# Changes to a minibinder against Type IV secretion protein Rhs

The target was Type IV secretion protein Rhs, from unclassified Planctomycetota.

Target sequence: MSAGDATTTNQYDKKGNYTGYYKSSGGITNYYDDTGKYTGYAPSSNGRMDYYDKKGRHTGYSYSKPDNTITNFYDSNGKYTGYSSSDSGVTRYYNQKGKYKGYDSER

Starting binder sequence: DEDYDEDVQQRILEIAQENYGKKVKLTPDSILKLLKKNGVKVSRKNVKKALKYYKKYKKNGGKEPLASVLSKLSPLAAAIFLLILAVAN

Modelled complex:
Amino acid sequence: MSAGDATTTNQYDKKGNYTGYYKSSGGITNYYDDTGKYTGYAPSSNGRMDYYDKKGRHTGYSYSKPDNTITNFYDSNGKYTGYSSSDSGVTRYYNQKGKYKGYDSER
Amino acid sequence: DEDYDEDVQQRILEIAQENYGKKVKLTPDSILKLLKKNGVKVSRKNVKKALKYYKKYKKNGGKEPLASVLSKLSPLAAAIFLLILAVAN
């Protein structure tokens, strides 16, 4: 992996409809919707990501396990909003009640 | 207006990704030059503020949460701070 390279990950809802993508590099993730329009960003440090919308407003944060298999999500007030589980290049998202919401795929 | 500021913020954060690890001298002139090379104009004041907060953050060993540091900056200055983080390596 060379410096400055970003990975692109596609996002899908629970029905498999494409909803957007994100690019990750250098401790920053940039998010785009299904038409390619910028929707926000998330800097990461020490297993924590902080999420911001396109106007720079903080919308939430997450903590990931060191092996990156489980990530827990919280709103800006610290209220738990859900989690994700990653395996073999696929990340699946669930709300706070464990209801499936969609997935990301690197392929 | 707000739409223009959002476009500039977006571009700065994309520049940070594209330039990660390209060890840039951490001076206002060097940061302004990097941004100008990539088609972005920002005030020297915003760059100086972002650099000031980066130096405080680094001096304290990064003990302050990143979100707390960013909350003390305008969205534009926060984007520049994140660019500085990316190119300080």

None of these binders was made or tested, so all structures and binding effects are predictions.

1. The first variant combined L66K and L82M. Both binder leucines, in helices 4 and 5, had rested against target P43, and L82 also against target Y41. After these changes, predicted affinity was far lower, and the starting design remained the parent sequence. The variant could not be placed reliably on the target. A charge in a nonpolar contact may have hurt, but the methionine could have contributed too.

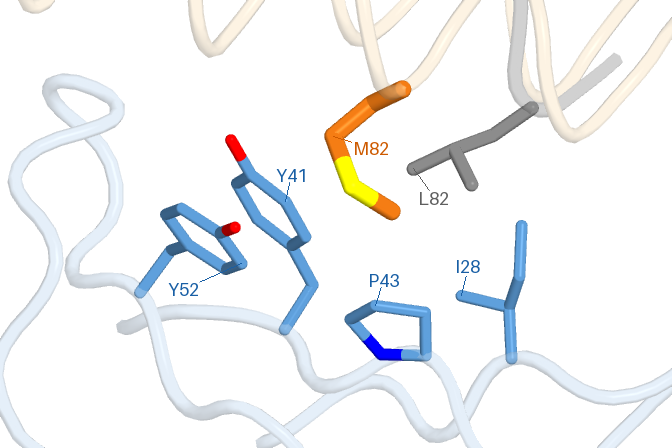
L82M near target I28, Y41, P43 and Y52, with the old side chain gray, the new one orange and target residues blue. The close-ups each come from a single predicted structure, whose polar contacts are dashed; the discussion ignores those that don't recur across predictions.

2. Y4F removed the hydroxyl from a binder loop residue that had no lasting contact with the target. It improved modelled binding and was carried forward. F4 lay against target K55, suggesting that the less polar ring better suited the lysine's hydrocarbon stem.

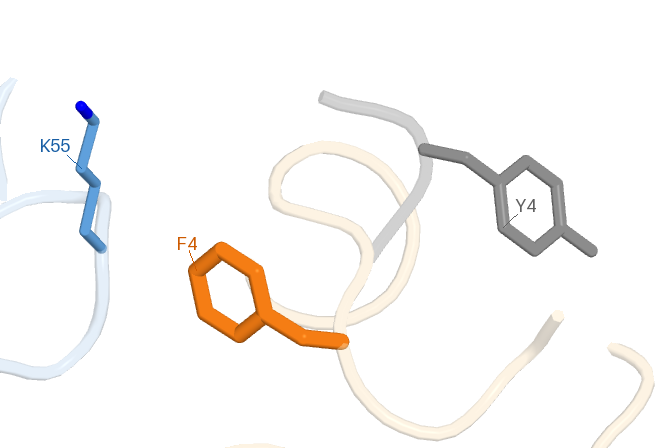
Y4F beside target K55, with the old binder overlaid on the new pose.

3. Q9E put an acid in helix 1, where the glutamine had come to hydrogen-bond with the backbone of target K54. The computed verdict was strongly detrimental, and Q9 stayed. No dependable pose emerged. Glutamate lacks the amide's hydrogen-bond donor, and its charge may have been poorly accommodated against this target loop.

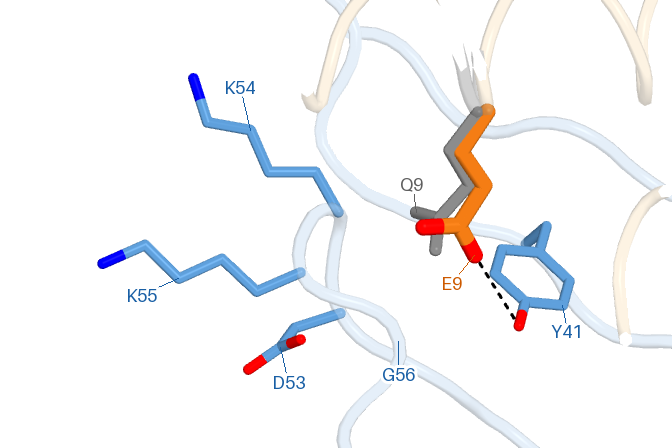
Q9E with target Y41, D53, K54, K55 and G56.

4. Q10M and L13F came together in helix 1. Q10 had leaned on target Y38, while L13 had touched target Y41 and made a backbone hydrogen bond with target N30. Predicted affinity was far below that of the parent sequence, and both were discarded. The binding geometry was uncertain, leaving crowding by the new ring as just one possibility.

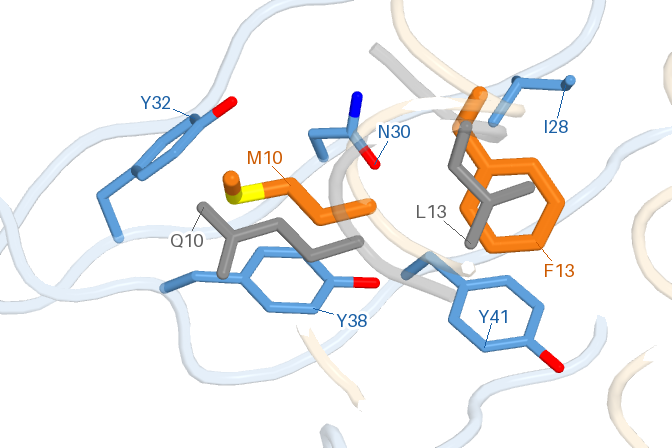
L13F and Q10M with target I28, N30, Y32, Y38 and Y41.

5. E6S shortened a helix 1 side chain that had lain along target K54 and K55. It seemed to leave predicted affinity much lower, so E6 was retained. Serine only grazed target K54, and binder L13 lost its backbone hydrogen bond with target N30. A long, acidic side chain probably suited these neighbouring lysines in both reach and charge.

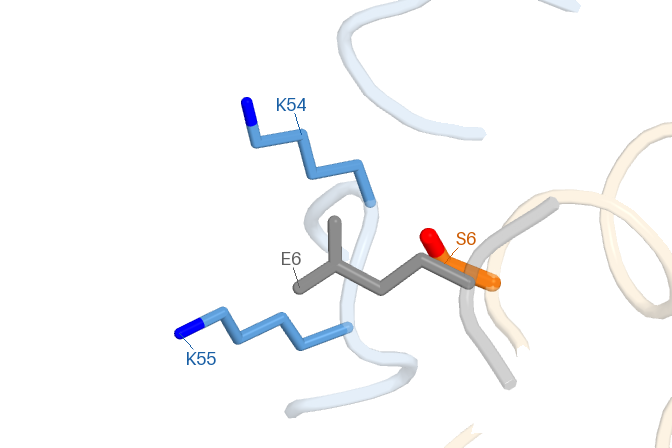
E6S beside target K54 and K55.

6. E14A removed the helix 1 carboxylate that had hydrogen-bonded to target Y32. After this change, computed affinity was far lower, and the parent sequence stood. The variant had no trustworthy pose, but alanine's inability to accept a bond from the tyrosine hydroxyl offered a plausible reason.

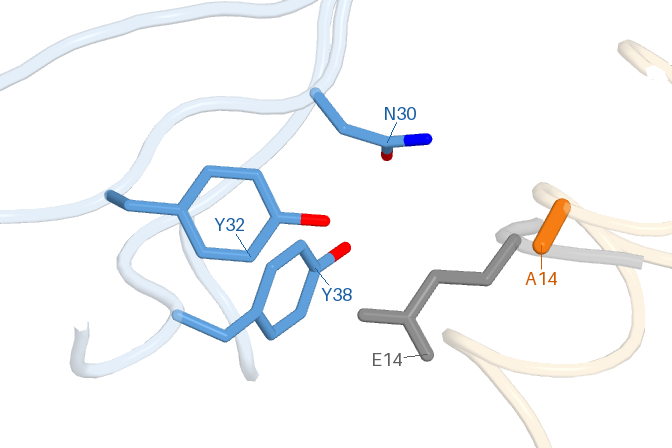
E14A with target N30, Y32 and Y38.

7. The next variant paired L13N with L85R. L13 had contacted target N30 and Y41, whereas L85, in helix 5, had no regular target partner. The pair improved predicted binding and entered the parent sequence. N13 kept the backbone bond with target N30, touched target I28 and hydrogen-bonded to target Y38. R85 bonded to the backbone of target G27 and S44. Either new polar side chain could have supplied the gain.

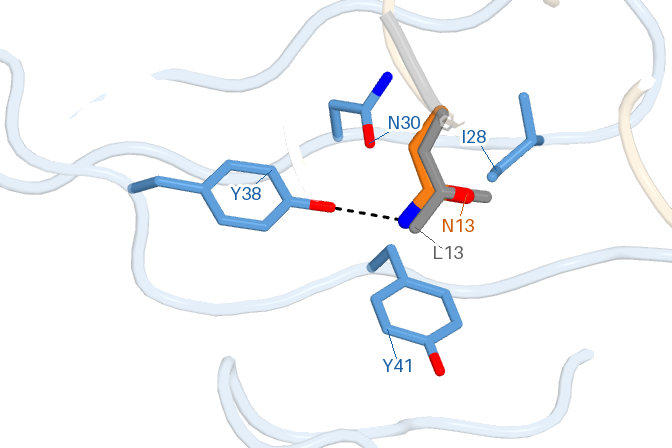
L13N with target I28, N30, Y38 and Y41.

8. Q9M was tried with A86N. Q9 had touched target Y41 and bonded to the target K54 backbone, while A86, in helix 5, had only brushed target G26. The modelled verdict was beneficial, and both were kept. M9 gave up the hydrogen bond but spread over target Y41, K54, K55 and G56. N86 settled against target G26 and bonded to its backbone. Flexible nonpolar packing, the new amide, or both may have helped.

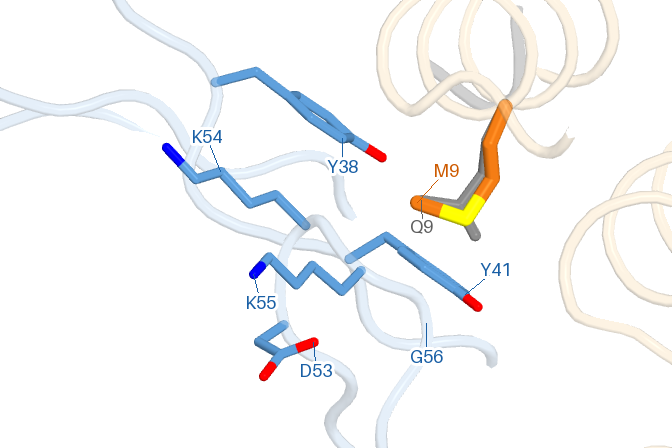
Q9M with target Y38, Y41, D53, K54, K55 and G56.

9. A79P placed proline in helix 5, at a position without sustained target contact. Predicted affinity was higher than for the parent sequence, and the change was adopted. P79 scarcely reached target Y41, but binder L82 picked up packing with target I28 and Y41. Other contacts slipped, including binder M9 with target K55. The benefit may have been indirect, with the rigid proline adjusting how the helix sat.

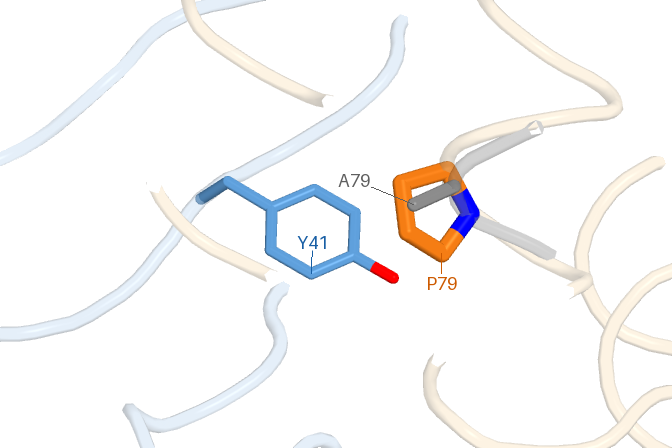
A79P near target Y41.

10. P75D replaced a binder loop proline that had only skimmed target K55. It appeared to leave modelled affinity lower and was dropped. D75 found no stable partner despite the nearby lysine, and binder L82 lost contact with target I28. The proline may have mattered mainly for holding the loop's shape.

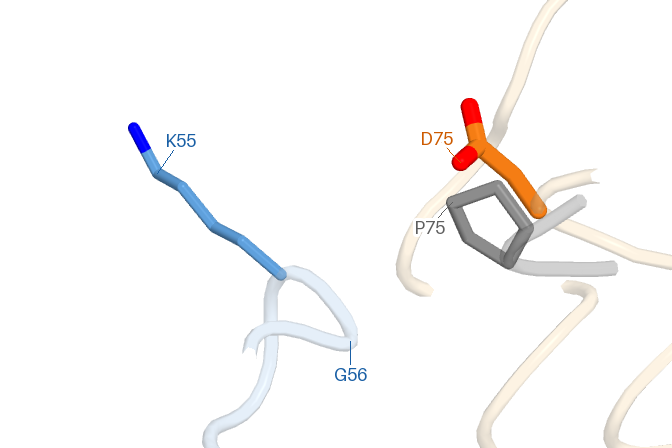
P75D near target K55 and G56.

11. E14D kept the charge but shortened the side chain that had bonded to target Y32. After this change, expected affinity was much lower, and E14 stayed. D14 bonded to target N30 instead, and binder Q17 shifted its packing from target K23 to I28. Together with E14A, this suggested that the position needed an acid long enough to reach the tyrosine.

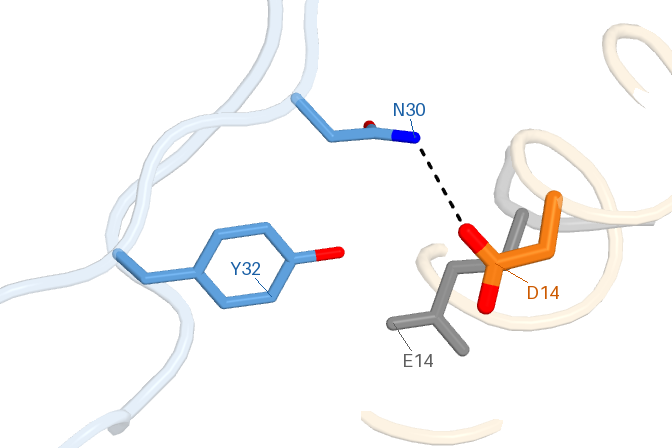
E14D with target N30 and Y32.

12. F4L and Y20R replaced binder loop aromatics that had rested on target K55 and G26, respectively. The pair worsened predicted binding, and neither was kept. R20 still lay against target G26, but L4 made no persistent contact. Losing the ring against the lysine was a plausible cause, although the changes were not separated.

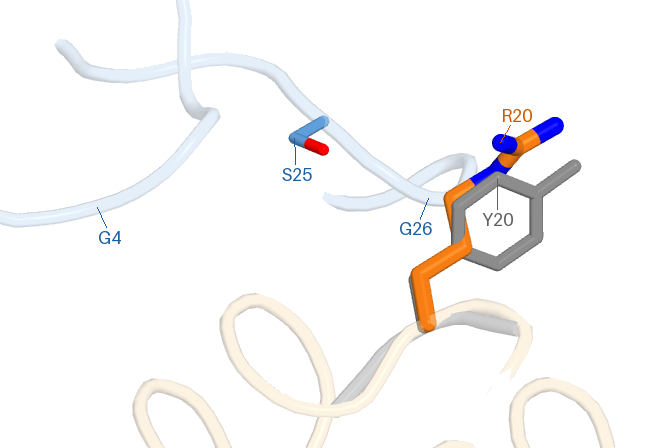
Y20R with target G4, S25 and G26.

13. N13F replaced the asparagine that had hydrogen-bonded to target Y38 and touched target Y41. The computed effect was strongly detrimental, so N13 remained. F13 packed against target I28 and Y41 but lacked the hydrogen bond, and binder E14 lost its bond to target Y32. The bulky ring probably disturbed its neighbours, which also fitted the earlier variant containing L13F.

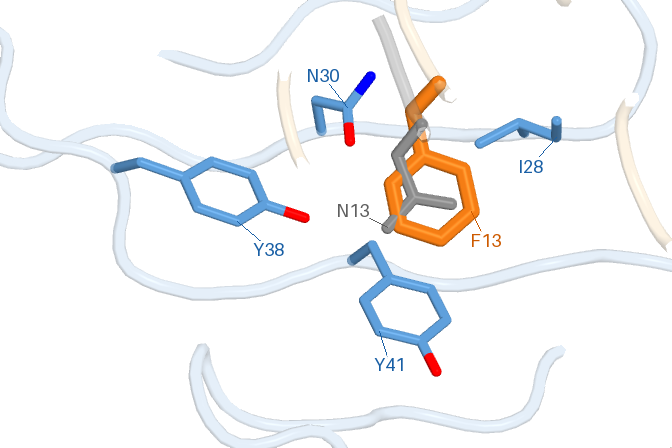
N13F with target I28, N30, Y38 and Y41.

14. Q10V and Y20V put valines where the binder had touched target Y38 and G26, respectively. Predicted affinity was far lower than for the parent sequence, which was retained. Both contacts survived, and V20 also reached target G4. However, binder E6 lost its salt bridge with target K55, and binder M9 left target Y41 and G56 for Y38. Valine, a poor helix former, may have unsettled helix 1, though Y20V could have shared the blame.

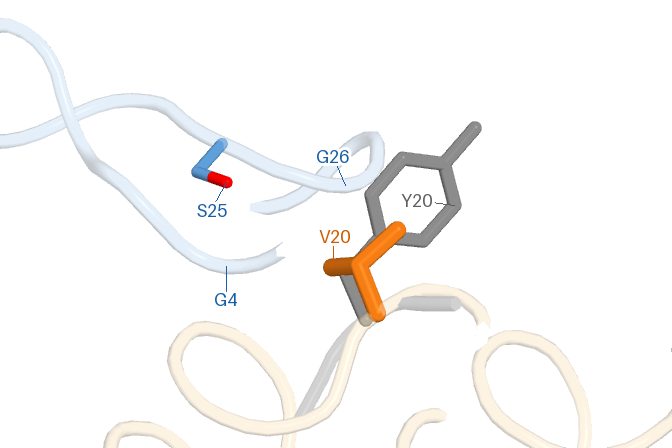
Y20V with target G4, S25 and G26.

15. M9S was combined with Y20Q. M9 had covered target Y41, K54 and G56, and Y20 had sat against target G26. The pair seemed to leave computed affinity lower and was set aside. Q20 preserved its contact, whereas S9 had none that lasted. Serine was probably too short to span this patch, but a cost from Y20Q could not be excluded.

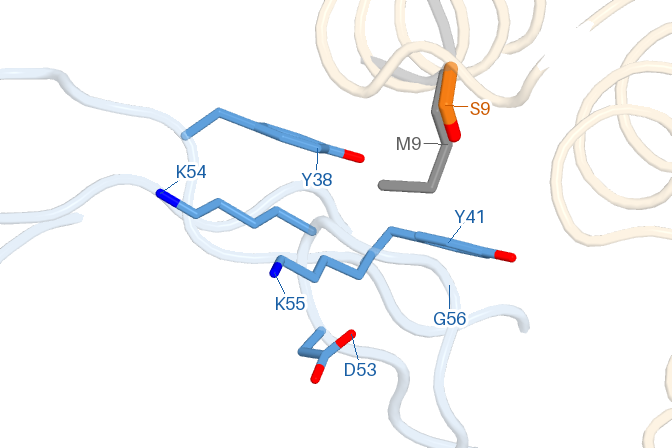
M9S with target Y38, Y41, D53, K54, K55 and G56.

16. Y57H changed a helix 3 residue in glancing contact with target S45. Afterward, predicted affinity was about the same, and the parent sequence was left unchanged. H57 did not consistently meet the target, suggesting that this marginal contact had contributed little.

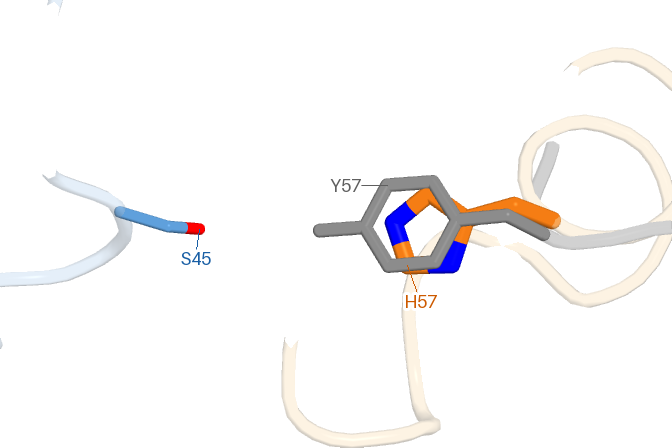
Y57H near target S45.

The best design was variant 9, carrying Y4F, Q9M, L13N, A79P, L85R and A86N. It was predicted to bind far better than the starting design, and its interface was modelled with confidence.

Final binder sequence: DEDFDEDVMQRINEIAQENYGKKVKLTPDSILKLLKKNGVKVSRKNVKKALKYYKKYKKNGGKEPLASVLSKLSPLAAPIFLLIRNVAN

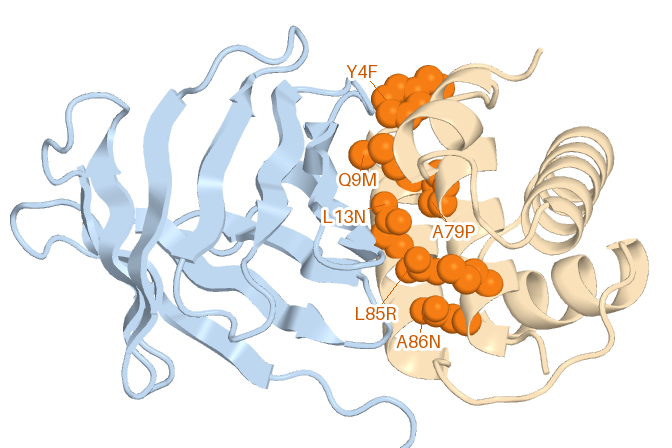
The whole final complex, with the target pale blue, the binder pale orange and side chains that differ from the start as orange spheres.

Against this target, the predictions favored an interface carried largely by binder helix 1. Single changes supported glutamate at position 6 beside target K54 and K55, glutamate at 14 reaching target Y32, phenylalanine at 4 and proline at 79. Paired changes supported a long nonpolar side chain at 9, a small amide at 13, and hydrogen-bond donors at 85 and 86 facing the target backbone.

Binder Q17 bonded to target K23, I28 and N30, while binder L66, A67, L70 and L82 supplied nonpolar packing on the target strands. Binder Q10 and Y20 met target Y38 and G26. None of these was varied alone, so their requirements remained less certain.

The predictions argued against shortening either key glutamate, placing an acid at 9 or 75, or putting a bulky ring at 13. A nearby target lysine was not enough to make a new negative charge favorable.